How does an antibody grip a largely helical surface that mixes acidic side chains, small polar groups and a few hydrophobic residues? Charged and polar groups give up water when they are buried, so each needs a suitable partner in return. That is the problem posed by this site on a pectinesterase inhibitor domain-containing protein from Cuscuta.

Target sequence: MMIIFILFVASDPPLLVHSEKIIHPVLRGKKSTDNDGMGGDGGGNASLKKICEATEDAKLCVSTIFPLLKRRGGATTVQAVLEAGINASYELAKVGNAMAKKLAMGPTGGSEVKDCQGSFDDALYNINQTIEALKSQDVGTMNSMLSAVVSDMSDCDSSLAGNGSPLTNIGDKLANVTSICLGIVSQMEG

Starting antibody Fv: VH: EVQLQQSGAELVRAGSSVKMSCKASGYDFTKFYMNWVKQRPGQGLEWIGYINPYTGRAKYNEKFKGKTTLTVDKSSSTAYMQLRSLTSEDSAVYFCARFSPSSKDARNTYWGQGTTLTVSS VL: DISMTQGTSSLSARLGDRVTISCRASQDIYNHVNWYQQKPDGTVSLLIYYSKKLQSGVPSRFSGSGSGTDYSLTISTLEQEDIATYFCQQFIGFKWTFGGGTKLEIK

Computed backbone of the complex, before any changes:
């Protein structure tokens, strides 16, 4: 006589909690470890690396922003890094919008592609509003507008439902770069 | 001064459709999202969705997909909400609300006066 | 989706009392919360935005506080015109969720 006891797994988290729709990485709170993490001395690549380590994806942050800072020149400040990140988001949104328009006119241009085109239009609008908020140092508005861009790309991804569209790749990259910008904005609040 | 003027009360039969309006004035209609909210008698507030008046694109609470269509007319600065396949559960007051996420602008959110919908069998 | 819970659906207080209404989010919302007042005639207006900021024209007896998941609206000295239902609302990603509301009455 053999009795097998199966131990209960400690937790069974809801599927939605692990969802890829986590829209606001900075709103989950990237902990500032201590004062050493906020040196802020403006040294070239070392300063960028320090700023990027406080974001959700330090590698993507550096690879995206470093070329833009090199072209710009001058000191590497939190504001300069943020401006570069917002510009990168804007360019990605323009590329995604143009791609969505082309696909919407083609034989694969179903309603899901047109919904995604709308999401890229909304993202462009929200990034432009972020640029205006940066001019006035309105951190709260920047947080909210960039969070809306992440939400726009989550909506696009949901509309495509994993159909393997090339829009998924550009939308994911836009969401990731935008989330990096949220991490940089959080460093402006102190 | 920001104002949102909603269309008048509606009495409609079950199974039909209704389209109500929200006319905006006192601001650039295309610069702010327009939200719609449902409130059944004696109940709380329930978000239906929003529309970006610049792009004309709407996003919906999942609960209201298929029930609701949001549109705008930029030339008249008017937002519209259409409800279809009406049932008694659709009897409610419906609000439009202009939203700005600005942390510096004291004009964050403005509400219309509400439109009462009564669905009869 | 982010849920918002107001722990009290109804509250009775006397004129001049200090009243506090609480609201809890299902996750950290980083002060992305507004408070609304709905008068008995059904009109809805903004009181507090971004957790703590007083809307223009709102009496200074209203204040907001909180952080993380826990937020509160306080009326320092209750007046007759404050009879209303009060709602908290989150707006992360421009997608809204309301608390269930707290009806405030004078006893």
């Amino acid at each position: 006589m053999m009795i097998i006891f199966i131990l209960f797994v400690a937790s069974d988290p809801p599927l939605l909690v692990h969802s890829e729709k986590i829209i606001h990485p900075v709103l989950r709170g990237k902990k500032s470890t201590d004062n050493d993490g906020m040196g802020g001395d403006g040294g070239g690549n070392a300063s960028l690396k320090k700023i990027c380590e406080a974001t959700e994806d330090a590698k993507l942050c550096v690879s995206t922003i470093f070329p833009l800072l090199k072209r710009r020149g001058g000191a590497t400040t939190v504001q300069a890094v943020l401006e570069a990140g917002i510009n990168a988001s804007y360019e990605l949104a323009k590329v995604g919008n143009a791609m969505a328009k082309k696909l919407a006119m083609g034989p694969t241009g179903g309603s899901e592609v047109k919904d995604c085109q709308g999401s890229f239009d909304d993202a462009l609008y929200n990034i432009n509003q972020t640029i205006e908020a940066l001019k006035s140092q309105d951190v709260g508005t920047m947080n909210s507008m960039l969070s809306a861009v992440v939400s726009d790309m989550s909506d696009c991804d949901s509309s495509l439902a994993g159909n393997g569209s090339p829009l998924t790749n550009i939308g994911d990259k836009l969401a990731n770069v935008t989330s990096i910008c949220l991490g940089i904005v959080s460093q402006m609040e102190g | 001064e920001v104002q949102l003027q909603q269309s008048g009360a509606e009495l409609v039969r079950a199974g039909s459709s209704v389209k109500m309006s929200c006319k905006a004035s006192g601001y650039d209609f295309t610069k702010f999202y327009m939200n719609w909210v449902k409130q059944r008698p004696g109940q709380g507030l329930e978000w239906i969705g929003y529309i970006n008046p610049y792009t004309g694109r709407a996003k919906y609470n999942e609960k209201f997909k298929g029930k609701t269509t949001l549109t705008v007319d930029k030339s008249s600065s008017t937002a519209y909400m259409q409800l279809r396949s009406l049932t008694s559960e659709d009897s409610a007051v419906y609000f439009c609300a202009r939203f700005s996420p600005s942390s510096k602008d004291a004009r964050n959110t403005y509400w219309g006066q509400g439109t009462t919908l009564t669905v009869s069998s | 989706d982010i849920s918002m819970t107001q722990g009290t659906s109804s509250l009775s207080a006397r004129l001049g009392d200090r009243v506090t209404i609480s609201c809890r989010a299902s996750q950290d919302i980083y002060n992305h919360v507004n408070w609304y007042q709905q008068k008995p005639d059904g009109t809805v207006s903004l009181l507090i935005y971004y957790s703590k900021k007083l809307q223009s024209g709102v009496p200074s007896r209203f204040s907001g506080s909180g952080s993380g998941t826990d937020y509160s609206l306080t009326i320092s000295t209750l007046e007759q015109e404050d009879i209303a239902t009060y709602f908290c609302q989150q707006f992360i990603g421009f997608k809204w969720t309301f608390g269930g509301g707290t009806k405030l009455e004078i006893k």

Every structure and binding outcome here comes from prediction, and none from measurement. Binder residues carry the label VH or VL, and unlabelled residues belong to the target. Numbering runs sequentially along each chain and follows no antibody scheme.

At the start, CDR-H1 and CDR-H2 lie against the helix from G118 to N126, while CDR-H3 reaches the stretch from S136 to M145. The VL loops touch G140, S144, M145, A148 and the segment from V26 to G29, and a lysine from each chain pairs with D155. Each candidate is built on, and compared with, the incumbent, the best design so far.

## Candidate 1: VH 103

Q: I hope you don't mind my asking, but does VH S103->N reduce how well the binder holds onto the target?

A: Yes, the predicted hold is greatly reduced. This CDR-H3 serine hydrogen-bonds to D138, rests against G140 and bonds to T141 through its backbone. With asparagine, no reliable binding arrangement emerges. The larger amide may not fit so close to the target. The starting design remains the incumbent.

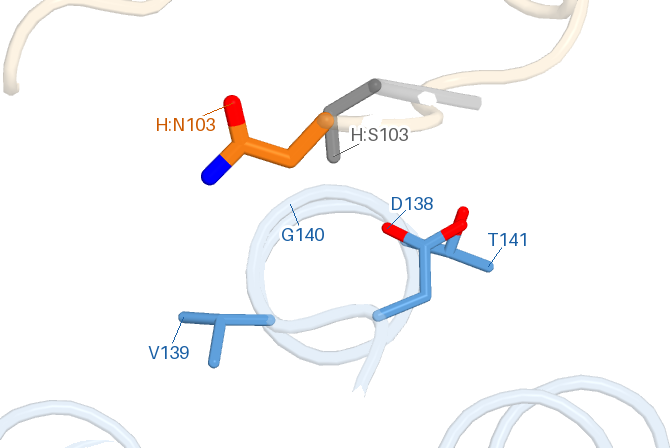
VH S103->N, with the old side chain gray, the new one orange, and target residues D138, V139, G140 and T141 blue. The close-ups each come from a single predicted structure, whose polar contacts are dashed; only those that persist from model to model count as bonds in the text.

## Candidate 2: VH 33 and VL 32

Q: What happens to affinity when VH Y33->F/VL H32->N is introduced?

A: Predicted affinity rises, and both mutations are carried forward. In CDR-H1, the tyrosine lies against Y125 and hydrogen-bonds to N126, whereas phenylalanine keeps no lasting contact. In CDR-L1, the histidine's hydrogen bond to S144 gives way to simple packing by asparagine.

The binder also shifts. VH K31, VH N52 and VH T55 lose contacts with Y125, D122 and D121 respectively, while VH R57 gains a salt bridge to D122. The new seating may outweigh the losses, but neither mutation can be credited alone.

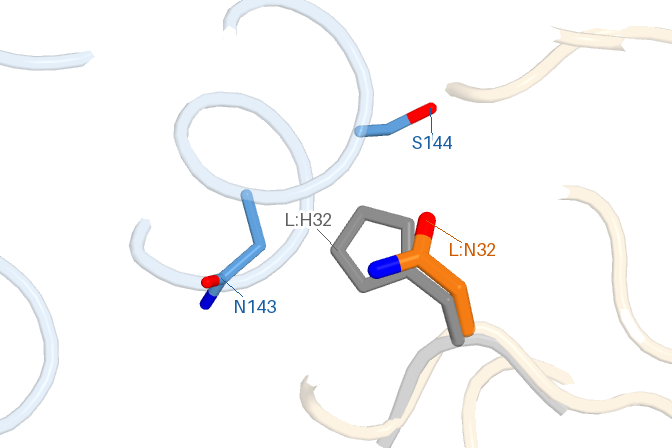
VL H32->N beside target N143 and S144, with the two binders superimposed.

## Candidate 3: VH 52

Q: Does the VH N52->D variant show enhanced affinity over the incumbent?

A: No, predicted affinity is sharply diminished. This CDR-H2 asparagine no longer has a stable partner, yet with aspartate the binder cannot be placed with confidence. Its loop faces D121 and D122, so repulsion between like charges is a plausible cause.

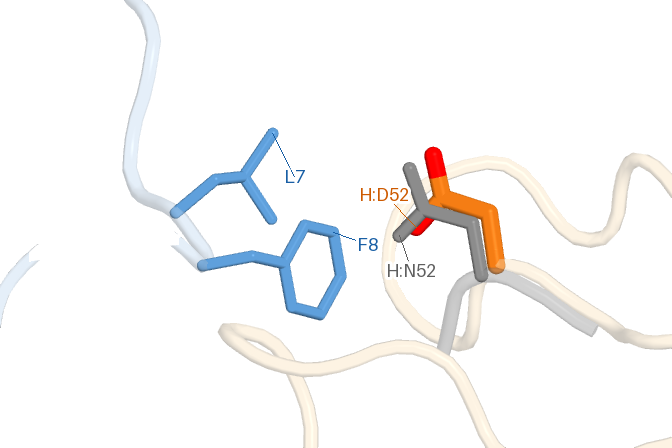
VH N52->D laid onto the earlier design's pose, with target L7 and F8 drawn.

## Candidate 4: VH 102

Q: Does VH S102->V loosen the binder's hold?

A: No, the modelled hold is about the same. The CDR-H3 serine only grazes T141, and valine brushes D138, T141 and M145. Neighbouring VH P101 gains packing against M145, but these changes apparently add little. The incumbent keeps its serine.

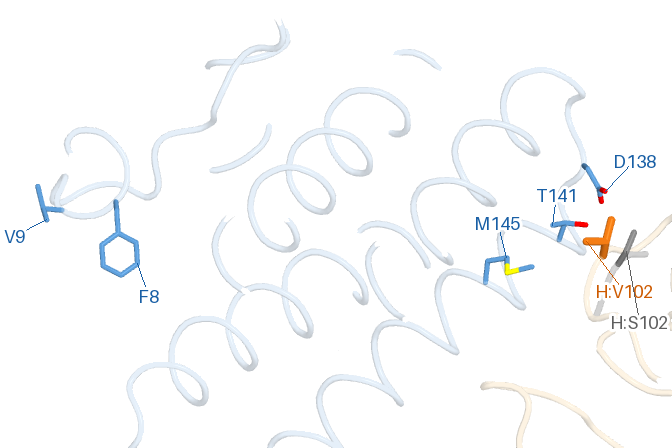
VH S102->V with target F8, V9, D138, T141 and M145.

## Candidate 5: VH 54 and VH 103

Q: What becomes of affinity with VH Y54->F/VH S103->A?

A: Computed affinity falls steeply. Neither ring at VH 54, in CDR-H2, touches the target consistently. Alanine at VH 103 makes a backbone hydrogen bond to D138 but lacks the serine's contacts with G140 and T141. Elsewhere, VL F91 gains packing against S144. Losing the serine is the likelier cause, although the pair does not isolate it.

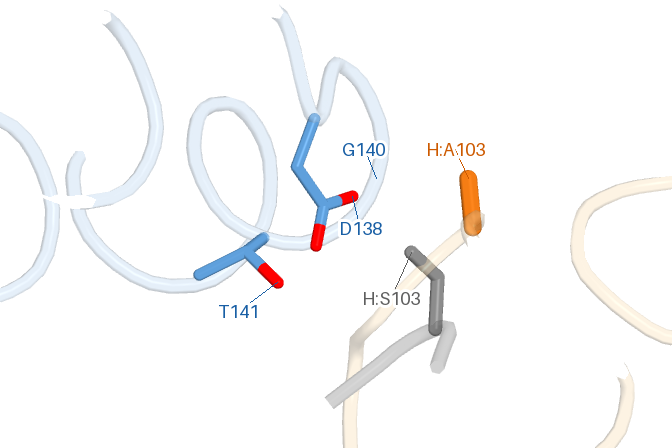
VH S103->A with target D138, G140 and T141.

## Candidate 6: VH 59

Q: Does VH K59->N enhance affinity over the incumbent?

A: No, predicted affinity is diminished. The CDR-H2 lysine forms a salt bridge with D155. Asparagine, shorter and neutral, only skims D122 and D155, and the binder moves. The position seems to need the lysine's charge, its reach, or both.

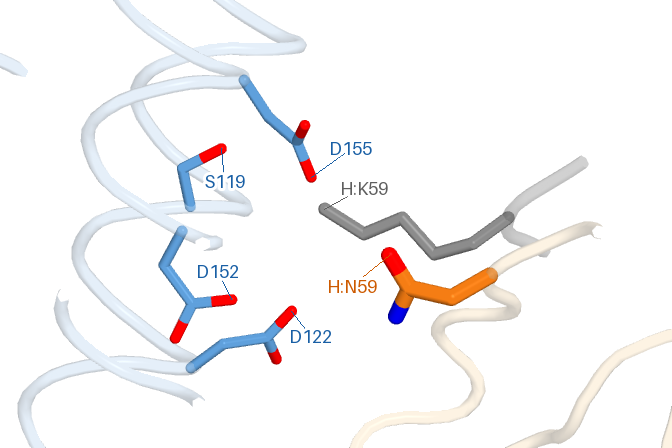
VH K59->N with target S119, D122, D152 and D155.

## Candidate 7: VL 94

Q: May I ask whether VL F94->Y reduces the hold on the target?

A: Yes, the predicted hold is reduced. This CDR-L3 phenylalanine sits against M145 and A148, and tyrosine keeps only M145. New hydrogen bonds to S144 from VL N32 and the VL F91 backbone do not make up the difference. The added hydroxyl probably suits this nonpolar patch poorly.

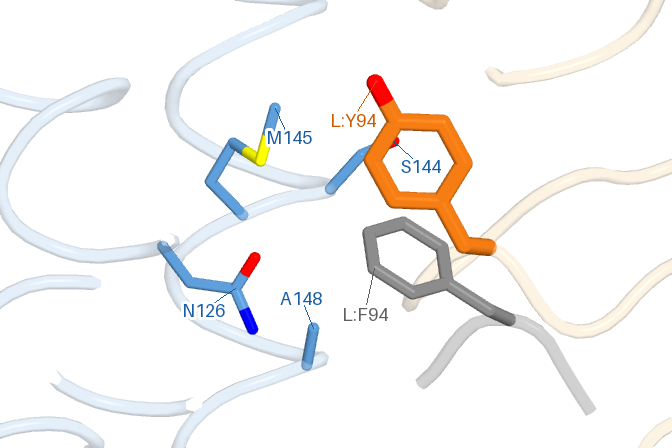
VL F94->Y with target N126, S144, M145 and A148.

## Candidate 8: VH 102

Q: What happens to affinity when VH S102->G is introduced?

A: Modelled affinity falls. Serine grazes T141 and glycine grazes D138 and T141, so the contacts do not explain the drop. Since valine is tolerated here, glycine may simply leave CDR-H3 too flexible.

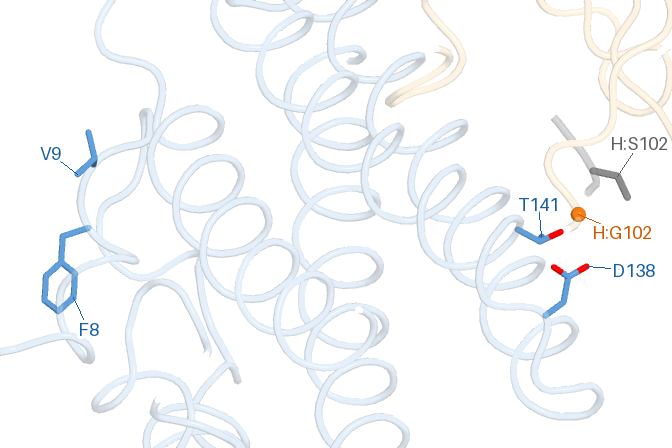
VH S102->G with target F8, V9, D138 and T141.

## Candidate 9: VH 52

Q: Does the VH N52->R variant show enhanced affinity?

A: Yes, predicted affinity is enhanced, and this candidate becomes the incumbent. Where asparagine has no lasting partner, arginine forms a salt bridge with D122. VH P101 also gains packing against M145. Taken with the aspartate result, this suggests that the acidic helix rewards a positive charge here and repels a negative one.

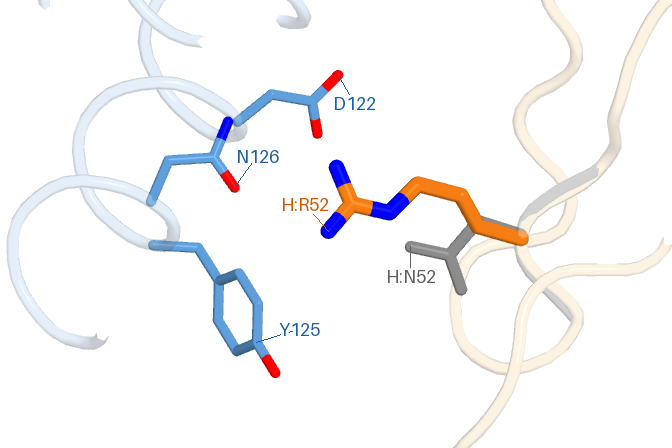
VH N52->R with target D122, Y125 and N126, with the two binders superimposed.

## Candidate 10: VL 94

Q: Does VL F94->M weaken the binder's hold?

A: Yes, the computed hold is weaker. In this incumbent the phenylalanine covers S144, M145 and A148, while methionine meets only M145. The binder shifts, and VH R52 gains packing on D122, but VH P101 and VL N32 lose contacts with S144, as does VH S103 with G140. A flexible hydrophobic chain seems a poor substitute for the flat ring.

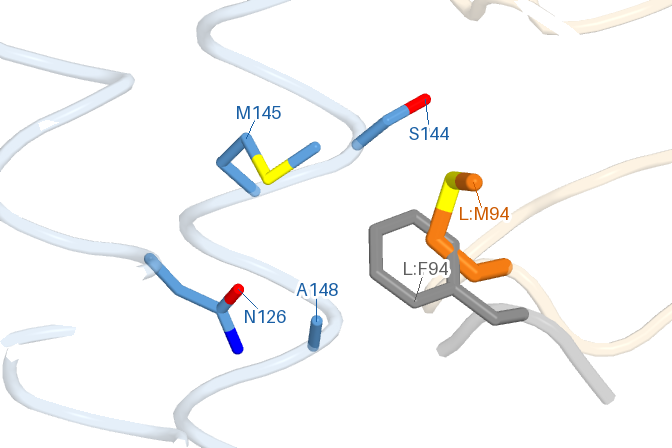
VL F94->M with target N126, S144, M145 and A148.

## Candidate 11: VH 57 and VL 94

Q: How does affinity respond to VH R57->K/VL F94->Y?

A: Predicted affinity falls a long way. In the incumbent, the CDR-H2 arginine rests on G118 and pairs with D122, and the phenylalanine covers S144, M145 and A148. The candidate yields no trustworthy arrangement to compare. The tyrosine alone is already unfavorable in an earlier incumbent. Lysine, lacking arginine's broad guanidinium group, may add to the harm, but its effect is not isolated.

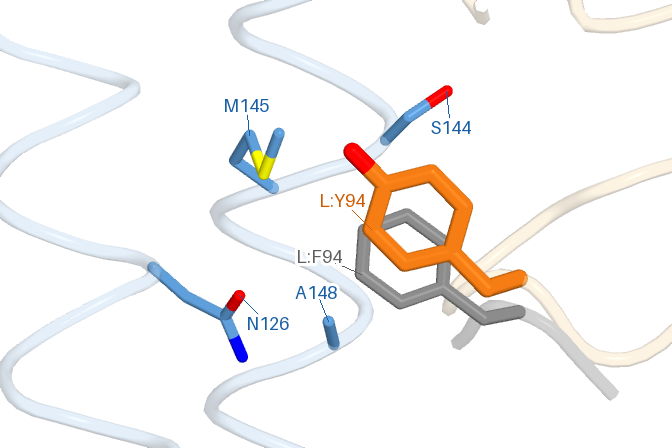
VL F94->Y near target N126, S144, M145 and A148.

## Candidate 12: VL 30

Q: Does VL Y30->R give enhanced affinity over the incumbent?

A: Yes, modelled affinity is enhanced, and the mutation is kept. By now this CDR-L1 tyrosine lies against N143, and arginine keeps that contact while extending to L182. VL Y50 loses a hydrogen bond to S144, but VH R52 gains packing on D122, VH R57 a salt bridge to D121, and VH S102 a hydrogen bond to T141. The new arginine forms no salt bridge itself, so the benefit may come from its reach and from adjustments across the interface.

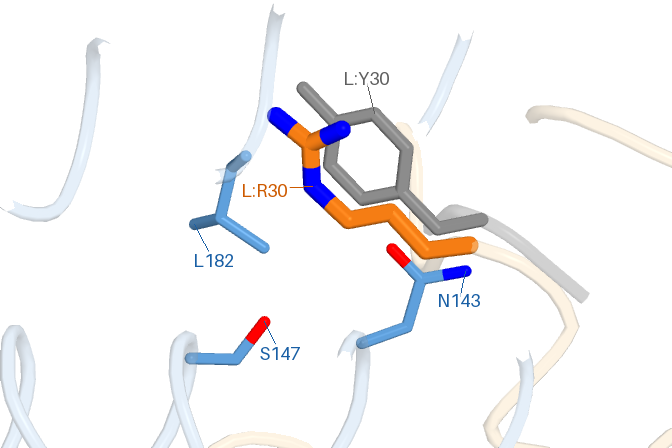
VL Y30->R with target N143, S147 and L182.

## Candidate 13: VH 52 and VL 91

Q: If I may ask, does VH R52->S/VL F91->I reduce the hold?

A: Yes, the predicted hold is much reduced. Serine replaces none of the arginine's contacts with D122 and N126. In CDR-L3, isoleucine makes a backbone hydrogen bond to S144, which the phenylalanine only brushes.

The binder moves, bringing VH Y54 onto Y125 and VH S102 to D138, but VH R57 loses D121 and VH P101 loses its contacts with S144 and M145. Removing the arginine probably matters, though either mutation could contribute.

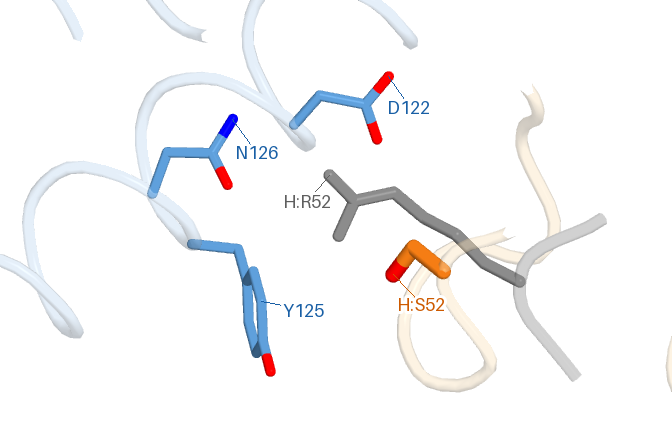
VH R52->S with target D122, Y125 and N126.

## Candidate 14: VL 94

Q: What happens to affinity when VL F94->M is introduced into the present incumbent?

A: Computed affinity falls. The ring now spans N126, S144, M145 and A148, and methionine again retains only M145. CDR-H3 trades partners: VH P101 packs against T141 and S144 but loses M145 and its bond to S144, while VH S102 switches from T141 to D138. A loss in two backgrounds strengthens the inference that the ring's shape matters.

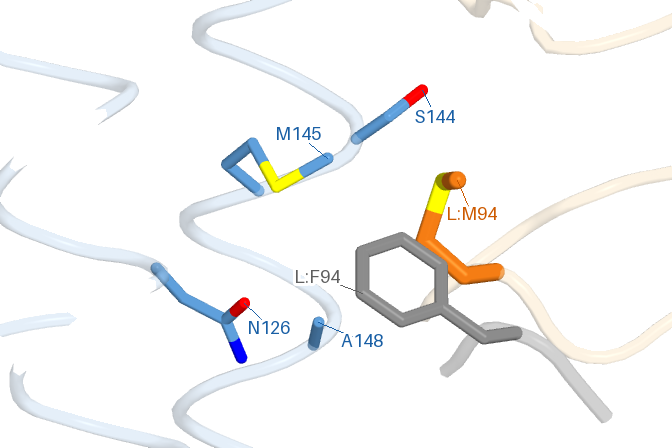
VL F94->M near target N126, S144, M145 and A148.

## Candidate 15: VH 52

Q: Is affinity enhanced in the VH R52->L variant?

A: No, it is predicted to be diminished. Leucine settles against Y125, as does VH Y54, but the arginine's salt bridge to D122 and hydrogen bond to N126 disappear. VH S102 and VH S103 each lose a hydrogen bond to T141, and VL F94 loses N126. Hydrophobic packing apparently cannot repay the lost polar contacts.

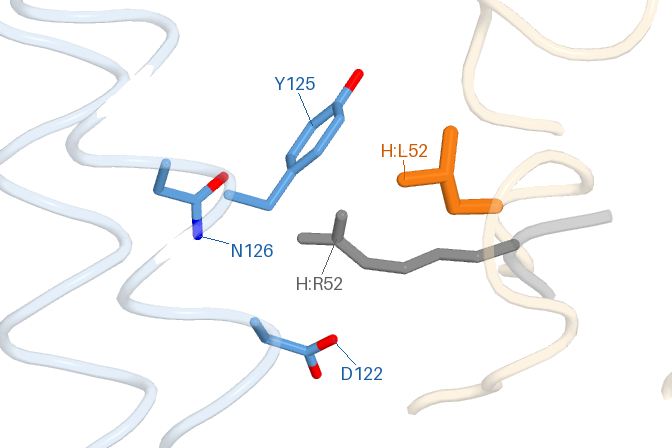
VH R52->L with target D122, Y125 and N126.

## Candidate 16: VL 94 and VL 95

Q: Does VL F94->M/VL K95->R lessen the binder's hold?

A: Yes, the expected hold is reduced. Methionine makes a backbone hydrogen bond to S144 but keeps the ring's packing only at M145. Next to it in CDR-L3, arginine fails to maintain the lysine's salt bridge with D155. VH F33 gains Y125, VH P101 trades contacts as in candidate 14, and VH S102 loses its bond to T141. Methionine alone gives a similar outcome, so the arginine's own cost is uncertain.

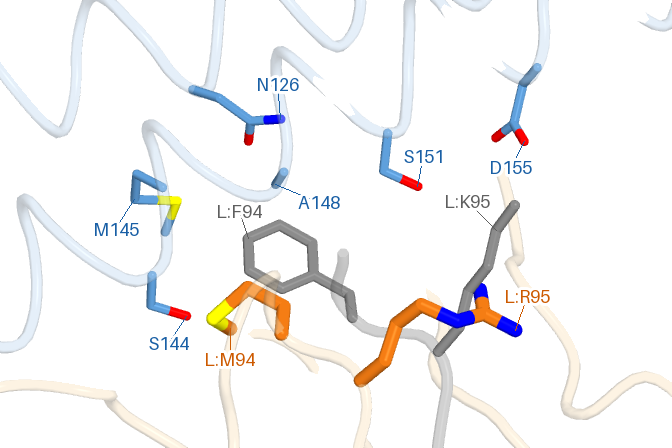
VL F94->M/VL K95->R with target N126, S144, M145, A148, S151 and D155.

## Candidate 17: VL 93

Q: What happens to affinity with VL G93->A?

A: Predicted affinity falls sharply. This CDR-L3 glycine lightly touches S147, A148 and S151, and alanine also brushes S144. Hydrogen bonds appear from VL N32 to S144 and from VL K95 to S151. However, VL N32 loses its packing on S144, VH P101 its bond to S144, and VH S103 its bond to the T141 backbone. These exchanges hardly explain so large a drop. The methyl group may crowd the helix, or the loop may need a backbone shape that favors glycine.

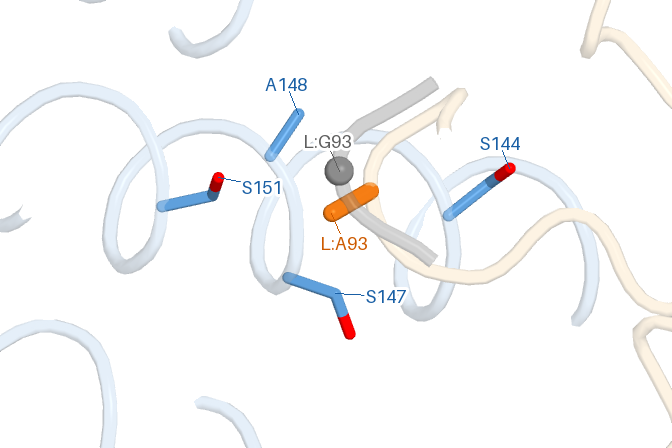
VL G93->A with target S144, S147, A148 and S151.

## What the predictions favor

The best design is candidate 12, which carries VH Y33->F/VH N52->R/VL Y30->R/VL H32->N. It is predicted to bind far better than the starting design, and its interface is modelled with confidence.

Final sequence: VH: EVQLQQSGAELVRAGSSVKMSCKASGYDFTKFFMNWVKQRPGQGLEWIGYIRPYTGRAKYNEKFKGKTTLTVDKSSSTAYMQLRSLTSEDSAVYFCARFSPSSKDARNTYWGQGTTLTVSS VL: DISMTQGTSSLSARLGDRVTISCRASQDIRNNVNWYQQKPDGTVSLLIYYSKKLQSGVPSRFSGSGSGTDYSLTISTLEQEDIATYFCQQFIGFKWTFGGGTKLEIK

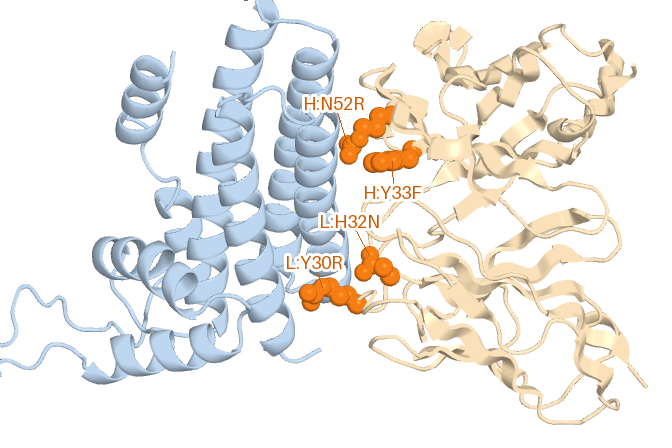
The whole final complex, with the target pale blue, the binder pale orange, and side chains that differ from the start shown as orange spheres.

The predictions favor long, positive side chains opposite the target's aspartates: VH R52 at D122, VH R57 at D121 and D122, and VH K59 and VL K95 at D155. The evidence is clearest for VH 52 and VH 59, where single mutations isolate the effect.

Around D138, G140 and T141, they favor a small hydrogen-bonding serine at VH 103, with nearby support from VH P101 and VL Y50. The patch at M145 and A148 is best served by phenylalanine at VL 94, with glycine beside it at VL 93. Arginine at VL 30 extends the packing from N143 to L182, while VH F33 and VL N32 are supported only as a pair.

The predictions argue against an acidic or neutral replacement for VH R52, a short neutral side chain at VH 59, glycine at VH 102, a bulkier residue at VH 103, even a methyl group at VL 93, and tyrosine or methionine at VL 94.